Shaping a nanobody against a bacterial DUF433 protein

A glutamate at the end of a helix marks this site on a bacterial DUF433 domain-containing protein, and the nanobody's CDR2 loop gathers around it. The structures here are computed, and every statement about binding is a prediction from a modeled interface, not a measurement.

Target sequence: MIESRTLEGLISKDPQIHNGRPTIAGTGNTVRAIAIMYKQGLTPEEITVELPLSLAQVYAALTYYHLNTDEIEADIRRDSEAELKEKYGRSING

Starting nanobody: EVQLLESGGGEVQPGGSLRLSCAASGFTISERAVSWYRQAPGKQREWVSTIFRAGLTLYAESVKGRFTISRDNAKNTLYLQMSSLRAEDTAVYYCATSRDPGVGPFEEFIDYWGQGTLVTVKP

Here is the predicted structure of the unmutated complex.
């Protein structure tokens, strides 16, 4: 008997990884990265060709995005010039 | 080990053209997404363009239609053809890639940066 796969667990959040960003479980790809590619016009099929992901993984990320659009859009905007300089620019005296 | 070395920068008149090169070693240029970023004096580094492993290309709105990203897999080299250059394009240009071919090309995944090449568009 072949058991059906569930959608549960395809997207994970781990506070220790990617600052807790929603991520395709078992990969390094965040939901926001997939959403950015999609918004720039890549189809889910093109995304699977460009990143070694399944359609199930890509659609799970896009489903999460569409269910949580405000969260993901806020995360995209959160990497402002000032925030990036604070995170990565301490070796450069401003 | 992965190394990226940019070249081709210089001074150019407004409306002019330049072609930047990024020689890659330690990985195959077509195995992962590779990007150009730029940083103007006093500004945050910003994404310019990406070519993905299967050849799809994306561009920032500020450069779309003026810049063309490409690669030569035999030479293991990434290119950025810039045309219709403006003063706002003055910046140090960097090529960049991730350690893991399985991740996207955006800054949160970039592990390797070149040293940069300066492009100056005269006022």
């Amino acid at each position: 008997m072949i058991e059906s796969r569930t959608l549960e667990g395809l997207i994970s959040k781990d506070p220790q990884i990617h600052n807790g960003r929603p991520t395709i479980a078992g990969t390094g790809n965040t939901v926001r990265a997939i959403a950015i590619m999609y918004k720039q016009g890549l189809t889910p099929e093109e995304i699977t060709v460009e990143l070694p992901l399944s359609l199930a993984q890509v659609y799970a990320a896009l489903t999460y995005y569409h269910l949580n659009t405000d969260e993901i859009e806020a995360d995209i905007r959160r990497d402002s010039e000032a925030e990036l300089k604070e995170k990565y620019g301490r070796s450069i005296n401003g | 080990e992965v190394q990226l070395l940019e070249s081709g920068g210089g001074e150019v008149q407004p409306g002019g053209s330049l072609r930047l090169s990024c020689a890659a070693s330690g990985f195959t240029i077509s195995e992962r997404a590779v990007s150009w970023y730029r940083q103007a004096p006093g500004k945050q580094r910003e994404w310019v363009s990406t070519i993905f492993r299967a050849g799809l290309t994306l561009y920032a709105e500020s450069v779309k239609g003026r810049f063309t990203i490409s690669r030569d897999n035999a030479k293991n080299t990434l290119y950025l053809q810039m045309s219709s250059l403006r003063a706002e394009d003055t910046a140090v240009y960097y090529c960049a890639t991730s350690r893991d071919p399985g991740v996207g090309p955006f800054e949160e995944f970039i592990d390797y940066w070149g040293q940069g090449t300066l492009v100056t568009v005269k006022p």

That glutamate is target Glu50, met by binder Phe52, Arg53, Ala54 and Leu56. In CDR3, Phe106 rests on target Ala33, Ile36 and Met37, while Glu108 pairs with target Arg32. Each mutant is built on and compared with the reference, the best design so far. Substitutions come in pairs, so any reason given for an outcome is an inference.

What does F52I/G104M do to the starting design? Predicted binding is about the same, so the reference stays. Ile52 loses the ring's contact with target Met37, but in a shifted pose Met104 reaches target Ala33, Met37 and Leu51. One hydrophobic contact may compensate for another.

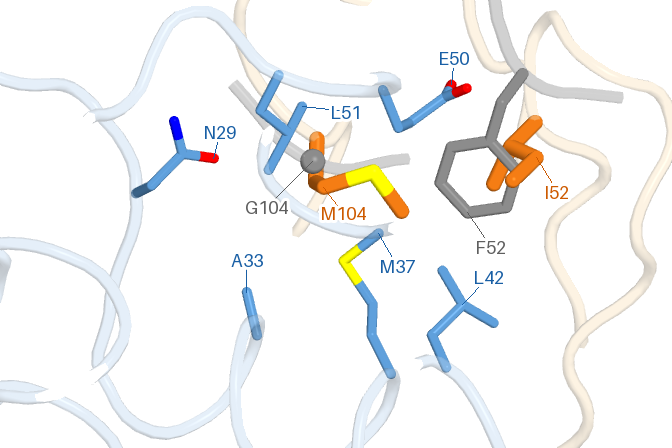
F52I/G104M near target Ala33, Met37, Glu50 and Leu51, with old side chains gray, new ones orange and target residues blue. In every panel, a dashed line is a polar contact in that particular model; some don't hold up in repeat predictions, and the text doesn't count them.

How do the tryptophans of F52W/L56W fare? The mutant is predicted to bind worse. Binder Phe52 and Leu56 both lie against target Glu50, and two larger rings may crowd it, though the mutant has no reliable pose to show this.

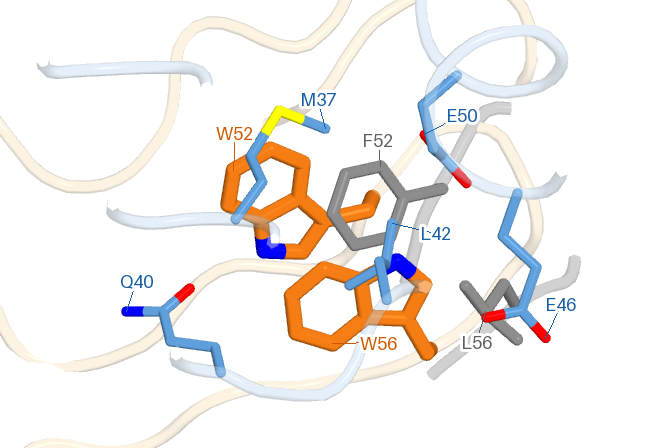
F52W/L56W near target Met37, Leu42 and Glu50.

What about R53N/E107R? Predicted binding is weaker. Arg53 hydrogen-bonds to the backbone of target Val49 and Glu50, whereas Glu107 has no steady partner. The mutant's placement is uncertain, but asparagine may be too short to replace arginine.

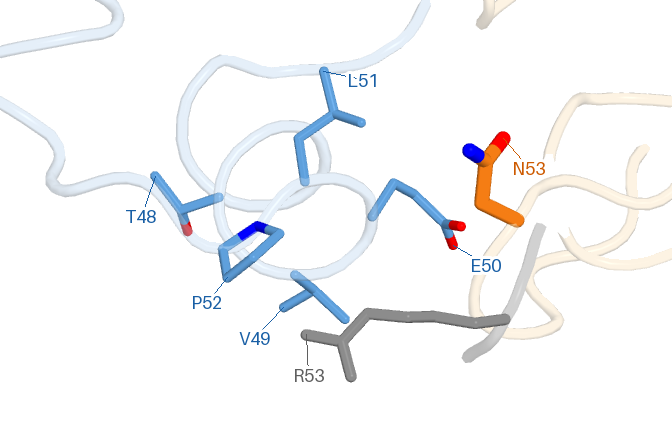
R53N beside target Val49, Glu50 and Pro52.

Does L56Q/F106L change the picture? It is less likely to bind, by the model, and no dependable pose emerges. Glutamine puts a polar group where Leu56 meets target Leu42, and Leu106 offers less surface to target Ala33, Ile36 and Met37. Both could weaken hydrophobic packing.

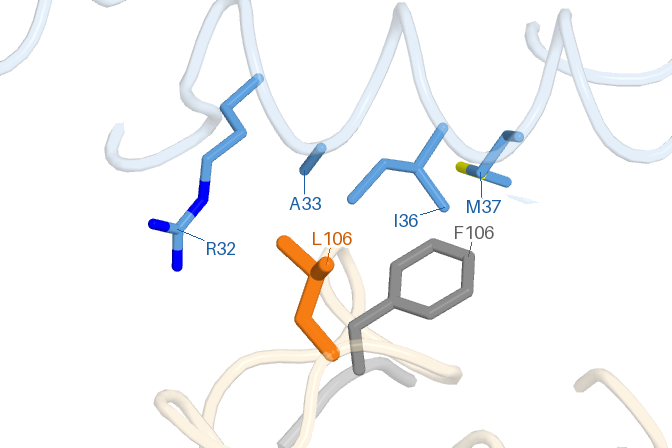
F106L beside target Ala33, Ile36 and Met37.

What follows from G104S/E108D? Predicted binding holds level. Ser104 keeps glycine's backbone hydrogen bond to target Asn29, while the shorter Asp108 loses target Thr30 and Arg32. The pose shifts and binder Glu107 takes up Thr30, perhaps offsetting the loss.

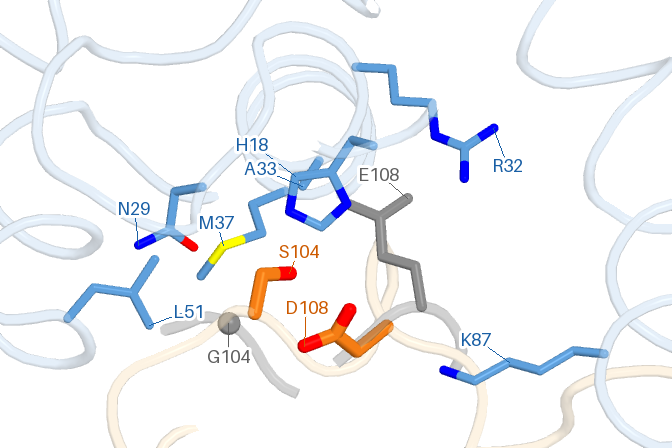
G104S/E108D near target His18, Asn29 and Arg32.

How does P105W/F106E compare? It is predicted to boost binding and becomes the reference. Pro105 has no steady contact, but Trp105 covers target Ala33 and Ile36, taking over much of Phe106's role. Glu106 hydrogen-bonds to target Thr30 and forms a salt bridge with Arg32, so the loop now seems to suit both the greasy and the charged parts of this helix. The pose shifts, bringing binder Glu108 against target His18 and costing Arg53 its hydrogen bonds to target Glu50.

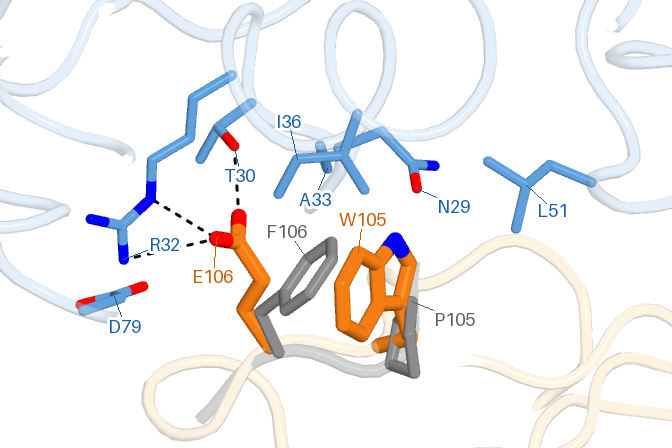
P105W/F106E near target Thr30, Arg32, Ala33 and Ile36, with the old binder laid onto the new pose.

What does R53L/W105F do on this background? Predicted binding is weaker. Leu53 still touches target Glu50 but loses Pro52 and the hydrogen bond to Val49. The smaller Phe105 keeps target Ala33 but not Ile36. Either loss could matter.

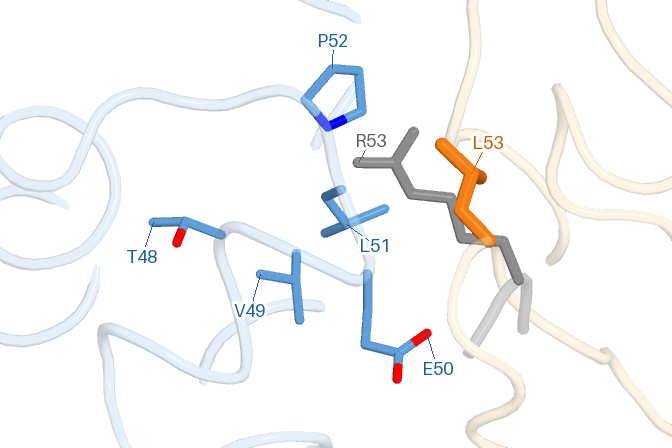
R53L beside target Val49, Glu50 and Pro52.

And R53K/L56I? It is about as likely to bind, by the model, and is not carried forward. Lys53 loses target Val49 and Pro52, but in a shifted pose both new residues bond through their backbones to target Glu50. Binder Leu58 and Trp105 pick up target Met37 as position 56 leaves it, which may even things out.

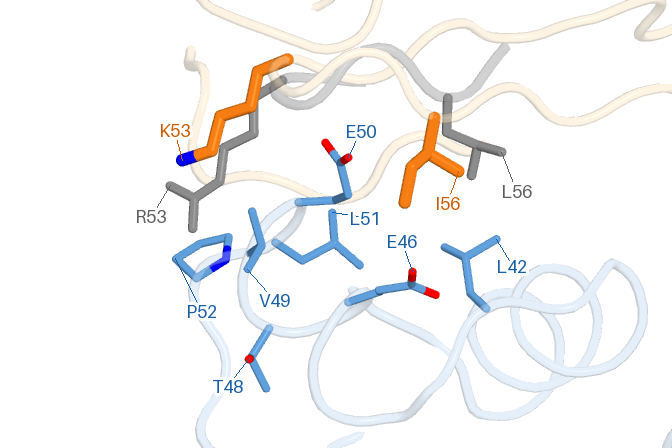
R53K/L56I near target Leu42, Val49 and Glu50.

Where does R53N/P101I land? It is predicted to bind worse, with no trustworthy pose. Pro101 only grazes target Pro52, while Arg53 lies along target Glu50 and Pro52 and bonds to Val49. Asparagine's short reach is again a plausible cause.

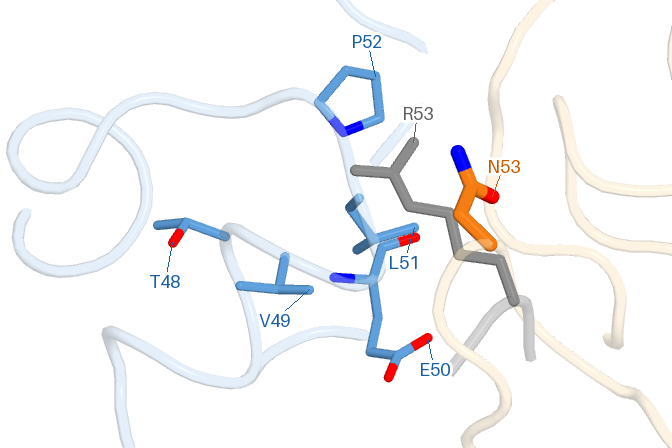
R53N with target Thr48 through Pro52.

What happens with G104A/E106R? Predicted binding is far weaker. In the reference, Gly104 shares a backbone hydrogen bond with target Gly28, and Glu106 pairs with target Arg32. The mutant cannot be placed with confidence, but Arg106 would probably set one positive charge against another.

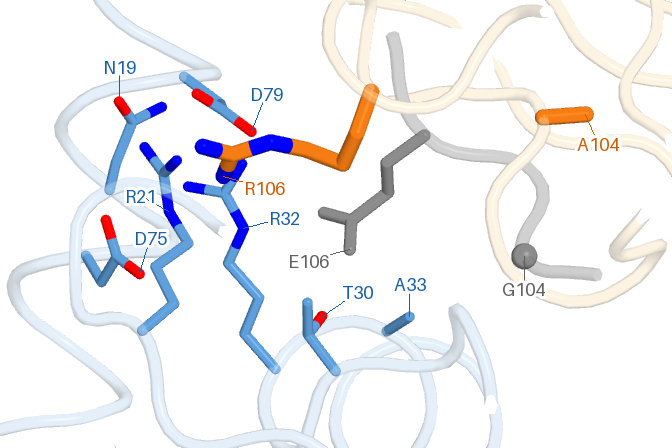
G104A/E106R near target Arg21, Thr30 and Arg32, with the mutant laid onto the reference pose.

How about G55E/G104T? The pair is predicted to diminish binding. Position 55 only brushes target Glu50 either way. Thr104 trades the bond with target Gly28 for one to Asn29 and adds packing on Asn29 and Ala33, while binder Arg53 stops resting on target Glu50. These mixed changes do not clearly explain the result.

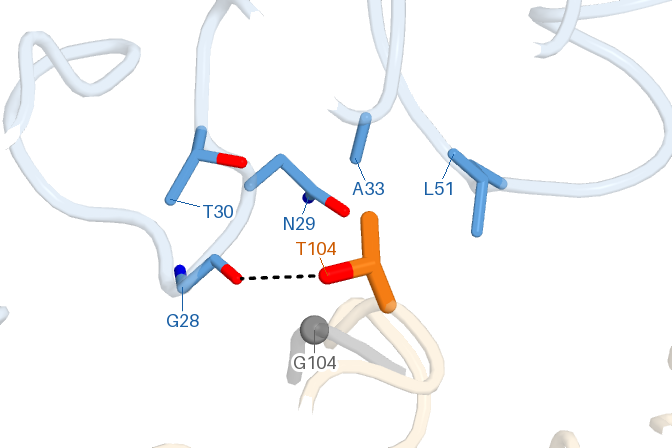
G104T beside target Gly28, Asn29 and Ala33.

What comes of R53Y/G102R? The mutant is less likely to bind, by the model. Tyr53 makes only a backbone hydrogen bond to target Glu50, giving up arginine's side-chain contacts. Arg102 settles against target Pro52, which glycine merely skims, but that apparently does not compensate.

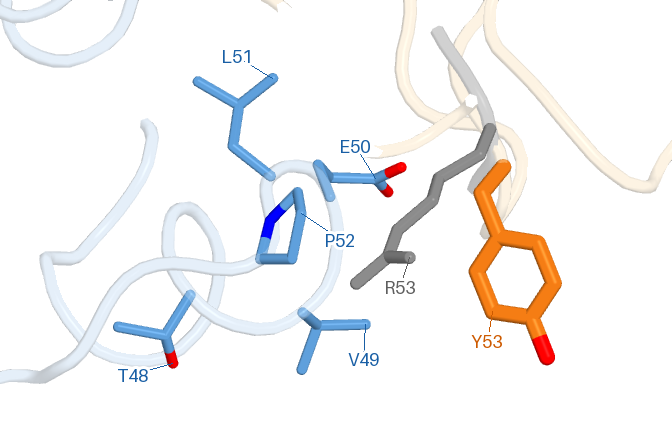
R53Y beside target Val49, Glu50 and Pro52.

What is the effect of L56A/G104S? Predicted binding is far stronger, and this mutant becomes the reference. Ala56 keeps target Leu42 and Glu50 and adds a backbone hydrogen bond to Glu50. Binder Arg53 regains its own bonds there, and Leu58 takes over target Met37. Ser104 bonds through its backbone to target Asn29 as well as Gly28. A smaller residue at 56 may let CDR2 seat more closely, but neither substitution can claim the gain alone.

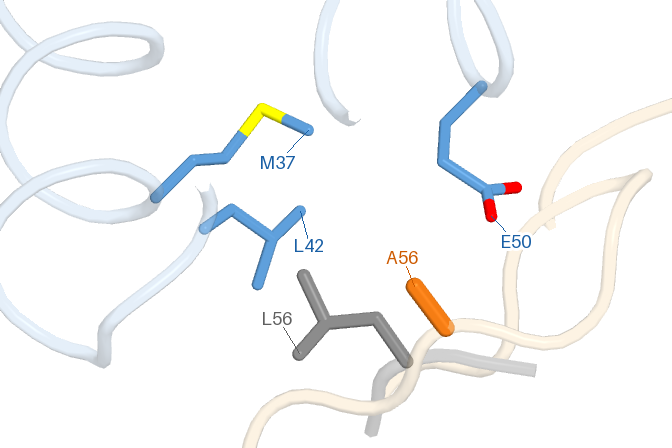
L56A beside target Met37, Leu42 and Glu50.

How does A56L/E108R fare? It is predicted to bind far worse, and its pose is unresolved. Glu108 now hydrogen-bonds to target His18 and pairs with Arg21, so an arginine would likely be repelled. Restoring Leu56 may also undo the backbone bond to target Glu50.

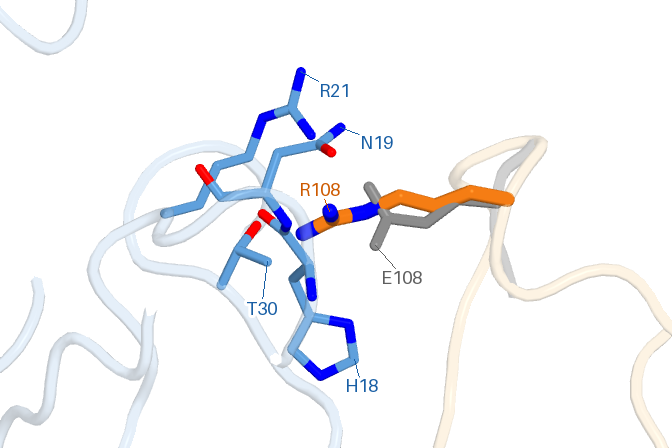
E108R near target His18 and Arg21, with the mutant laid onto the reference pose.

What about R53Y/F109S? Predicted binding is weaker. Tyr53 again holds only a backbone bond to target Glu50. Phe109 lies across target His18, Gly28 and Thr30, a surface that serine hardly reaches, and binder Ser104 loses its bond with Gly28. Both loops seem to loosen.

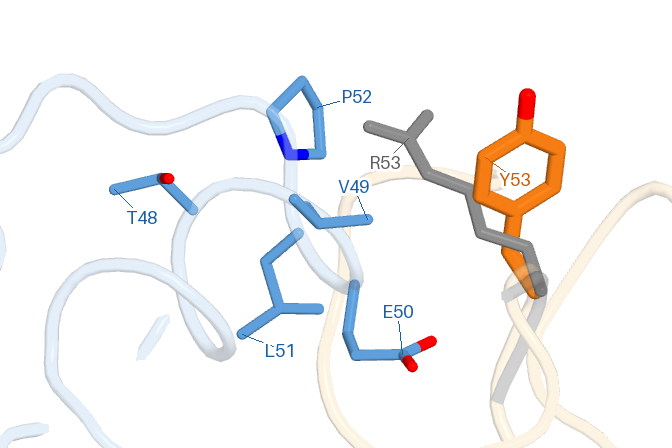
R53Y with target Thr48 through Pro52.

Does V103G/E108D make a difference? Predicted binding is essentially unchanged, and the reference stays. Gly103 gives up valine's packing on target Gly28. Asp108 loses target His18 but keeps the salt bridge with Arg21, suggesting that charge matters more than length here.

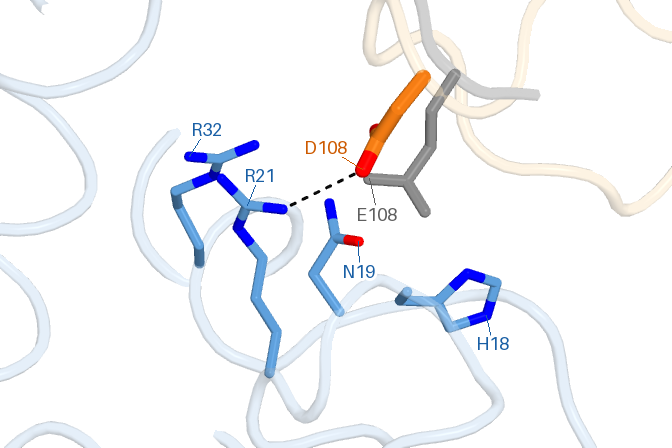
E108D near target His18, Arg21 and Arg32.

What does L58Y/V103Q bring? It is predicted to diminish binding sharply. Tyr58 exchanges target Met37 for Ile36, and Gln103 scarcely meets target Gly28. Binder Tyr59 loses its hydrogen bond to target Gln40, and Arg53 its bond to the backbone of target Glu50, so the larger ring may unsettle CDR2.

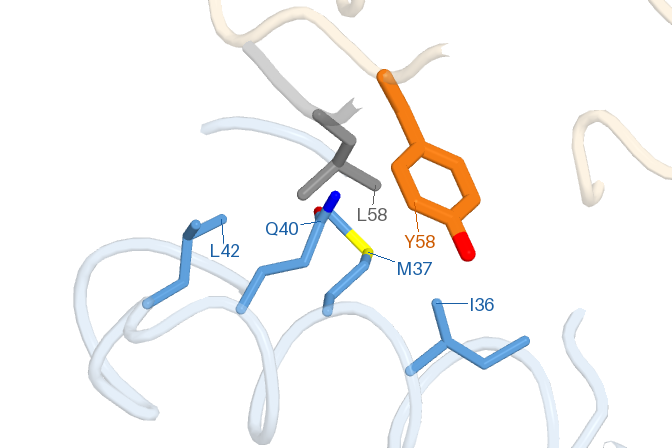
L58Y beside target Ile36, Met37 and Gln40.

And L58K/S104G? This mutant is far less likely to bind, by the model. Lys58 leaves target Met37 and bonds to the backbone of Gly41, while Gly104 keeps neither of serine's hydrogen bonds. As the pose shifts, binder Phe52 also loses target Met37 and Leu51, and uncovering that hydrophobic patch is probably costly.

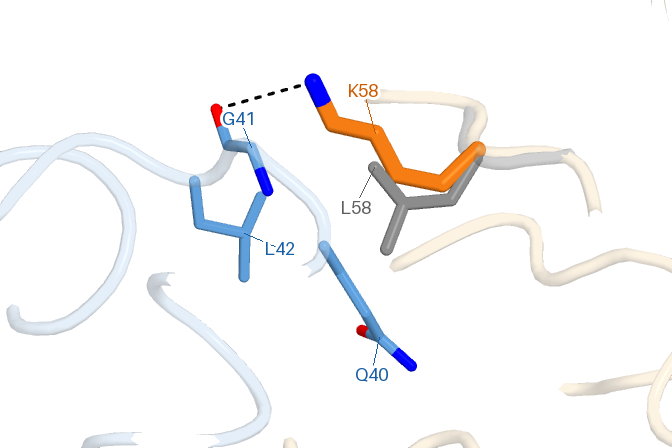
L58K near target Gln40, Gly41 and Leu42, with the old binder laid onto the new pose.

How does R53L/Y59K compare? Predicted binding is much weaker. Lys59 preserves tyrosine's backbone bond to target Gln40, whereas Leu53 loses all of arginine's side-chain contacts with target Val49, Glu50 and Pro52. That points toward position 53, though a cost at 59 cannot be excluded.

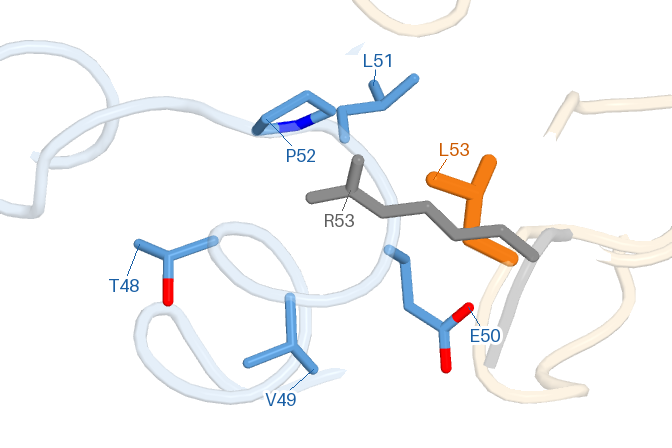
R53L with target Thr48 through Pro52.

The best design overall carries L56A/G104S/P105W/F106E. It is predicted to bind far better than the start, with moderate confidence in its modeled interface.

Final nanobody: EVQLLESGGGEVQPGGSLRLSCAASGFTISERAVSWYRQAPGKQREWVSTIFRAGATLYAESVKGRFTISRDNAKNTLYLQMSSLRAEDTAVYYCATSRDPGVSWEEEFIDYWGQGTLVTVKP

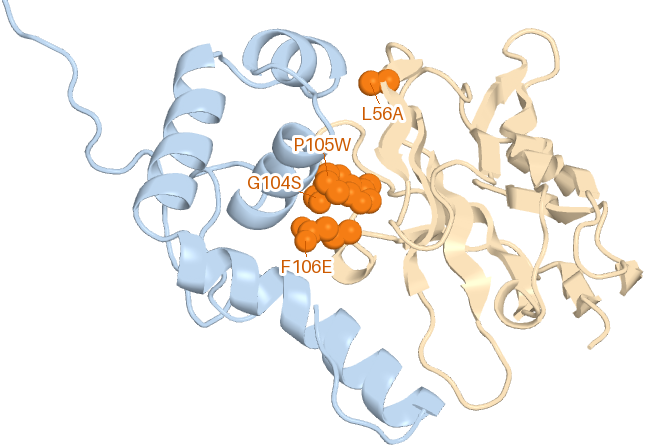
The whole final complex, with the target pale blue, the binder pale orange and side chains that differ from the start as orange spheres.

In CDR2, the predictions favor a loop that wraps target Glu50 in backbone hydrogen bonds. They prefer a long, positive side chain at binder position 53, where arginine reaches the target backbone and lysine appears tolerated, and a small one such as alanine at 56. Hydrophobic Phe52 and Leu58 cover target Met37.

In CDR3, they favor serine at 104 beside target Gly28 and Asn29, tryptophan at 105 on target Ala33 and Ile36, and phenylalanine at 109 against target His18. Acidic residues at 106 and 108 answer target Arg32 and Arg21. With the caution that every substitution has a partner, the predictions argue against arginine at 106 or 108, asparagine, leucine or tyrosine at 53, tyrosine or lysine at 58, and paired tryptophans at 52 and 56.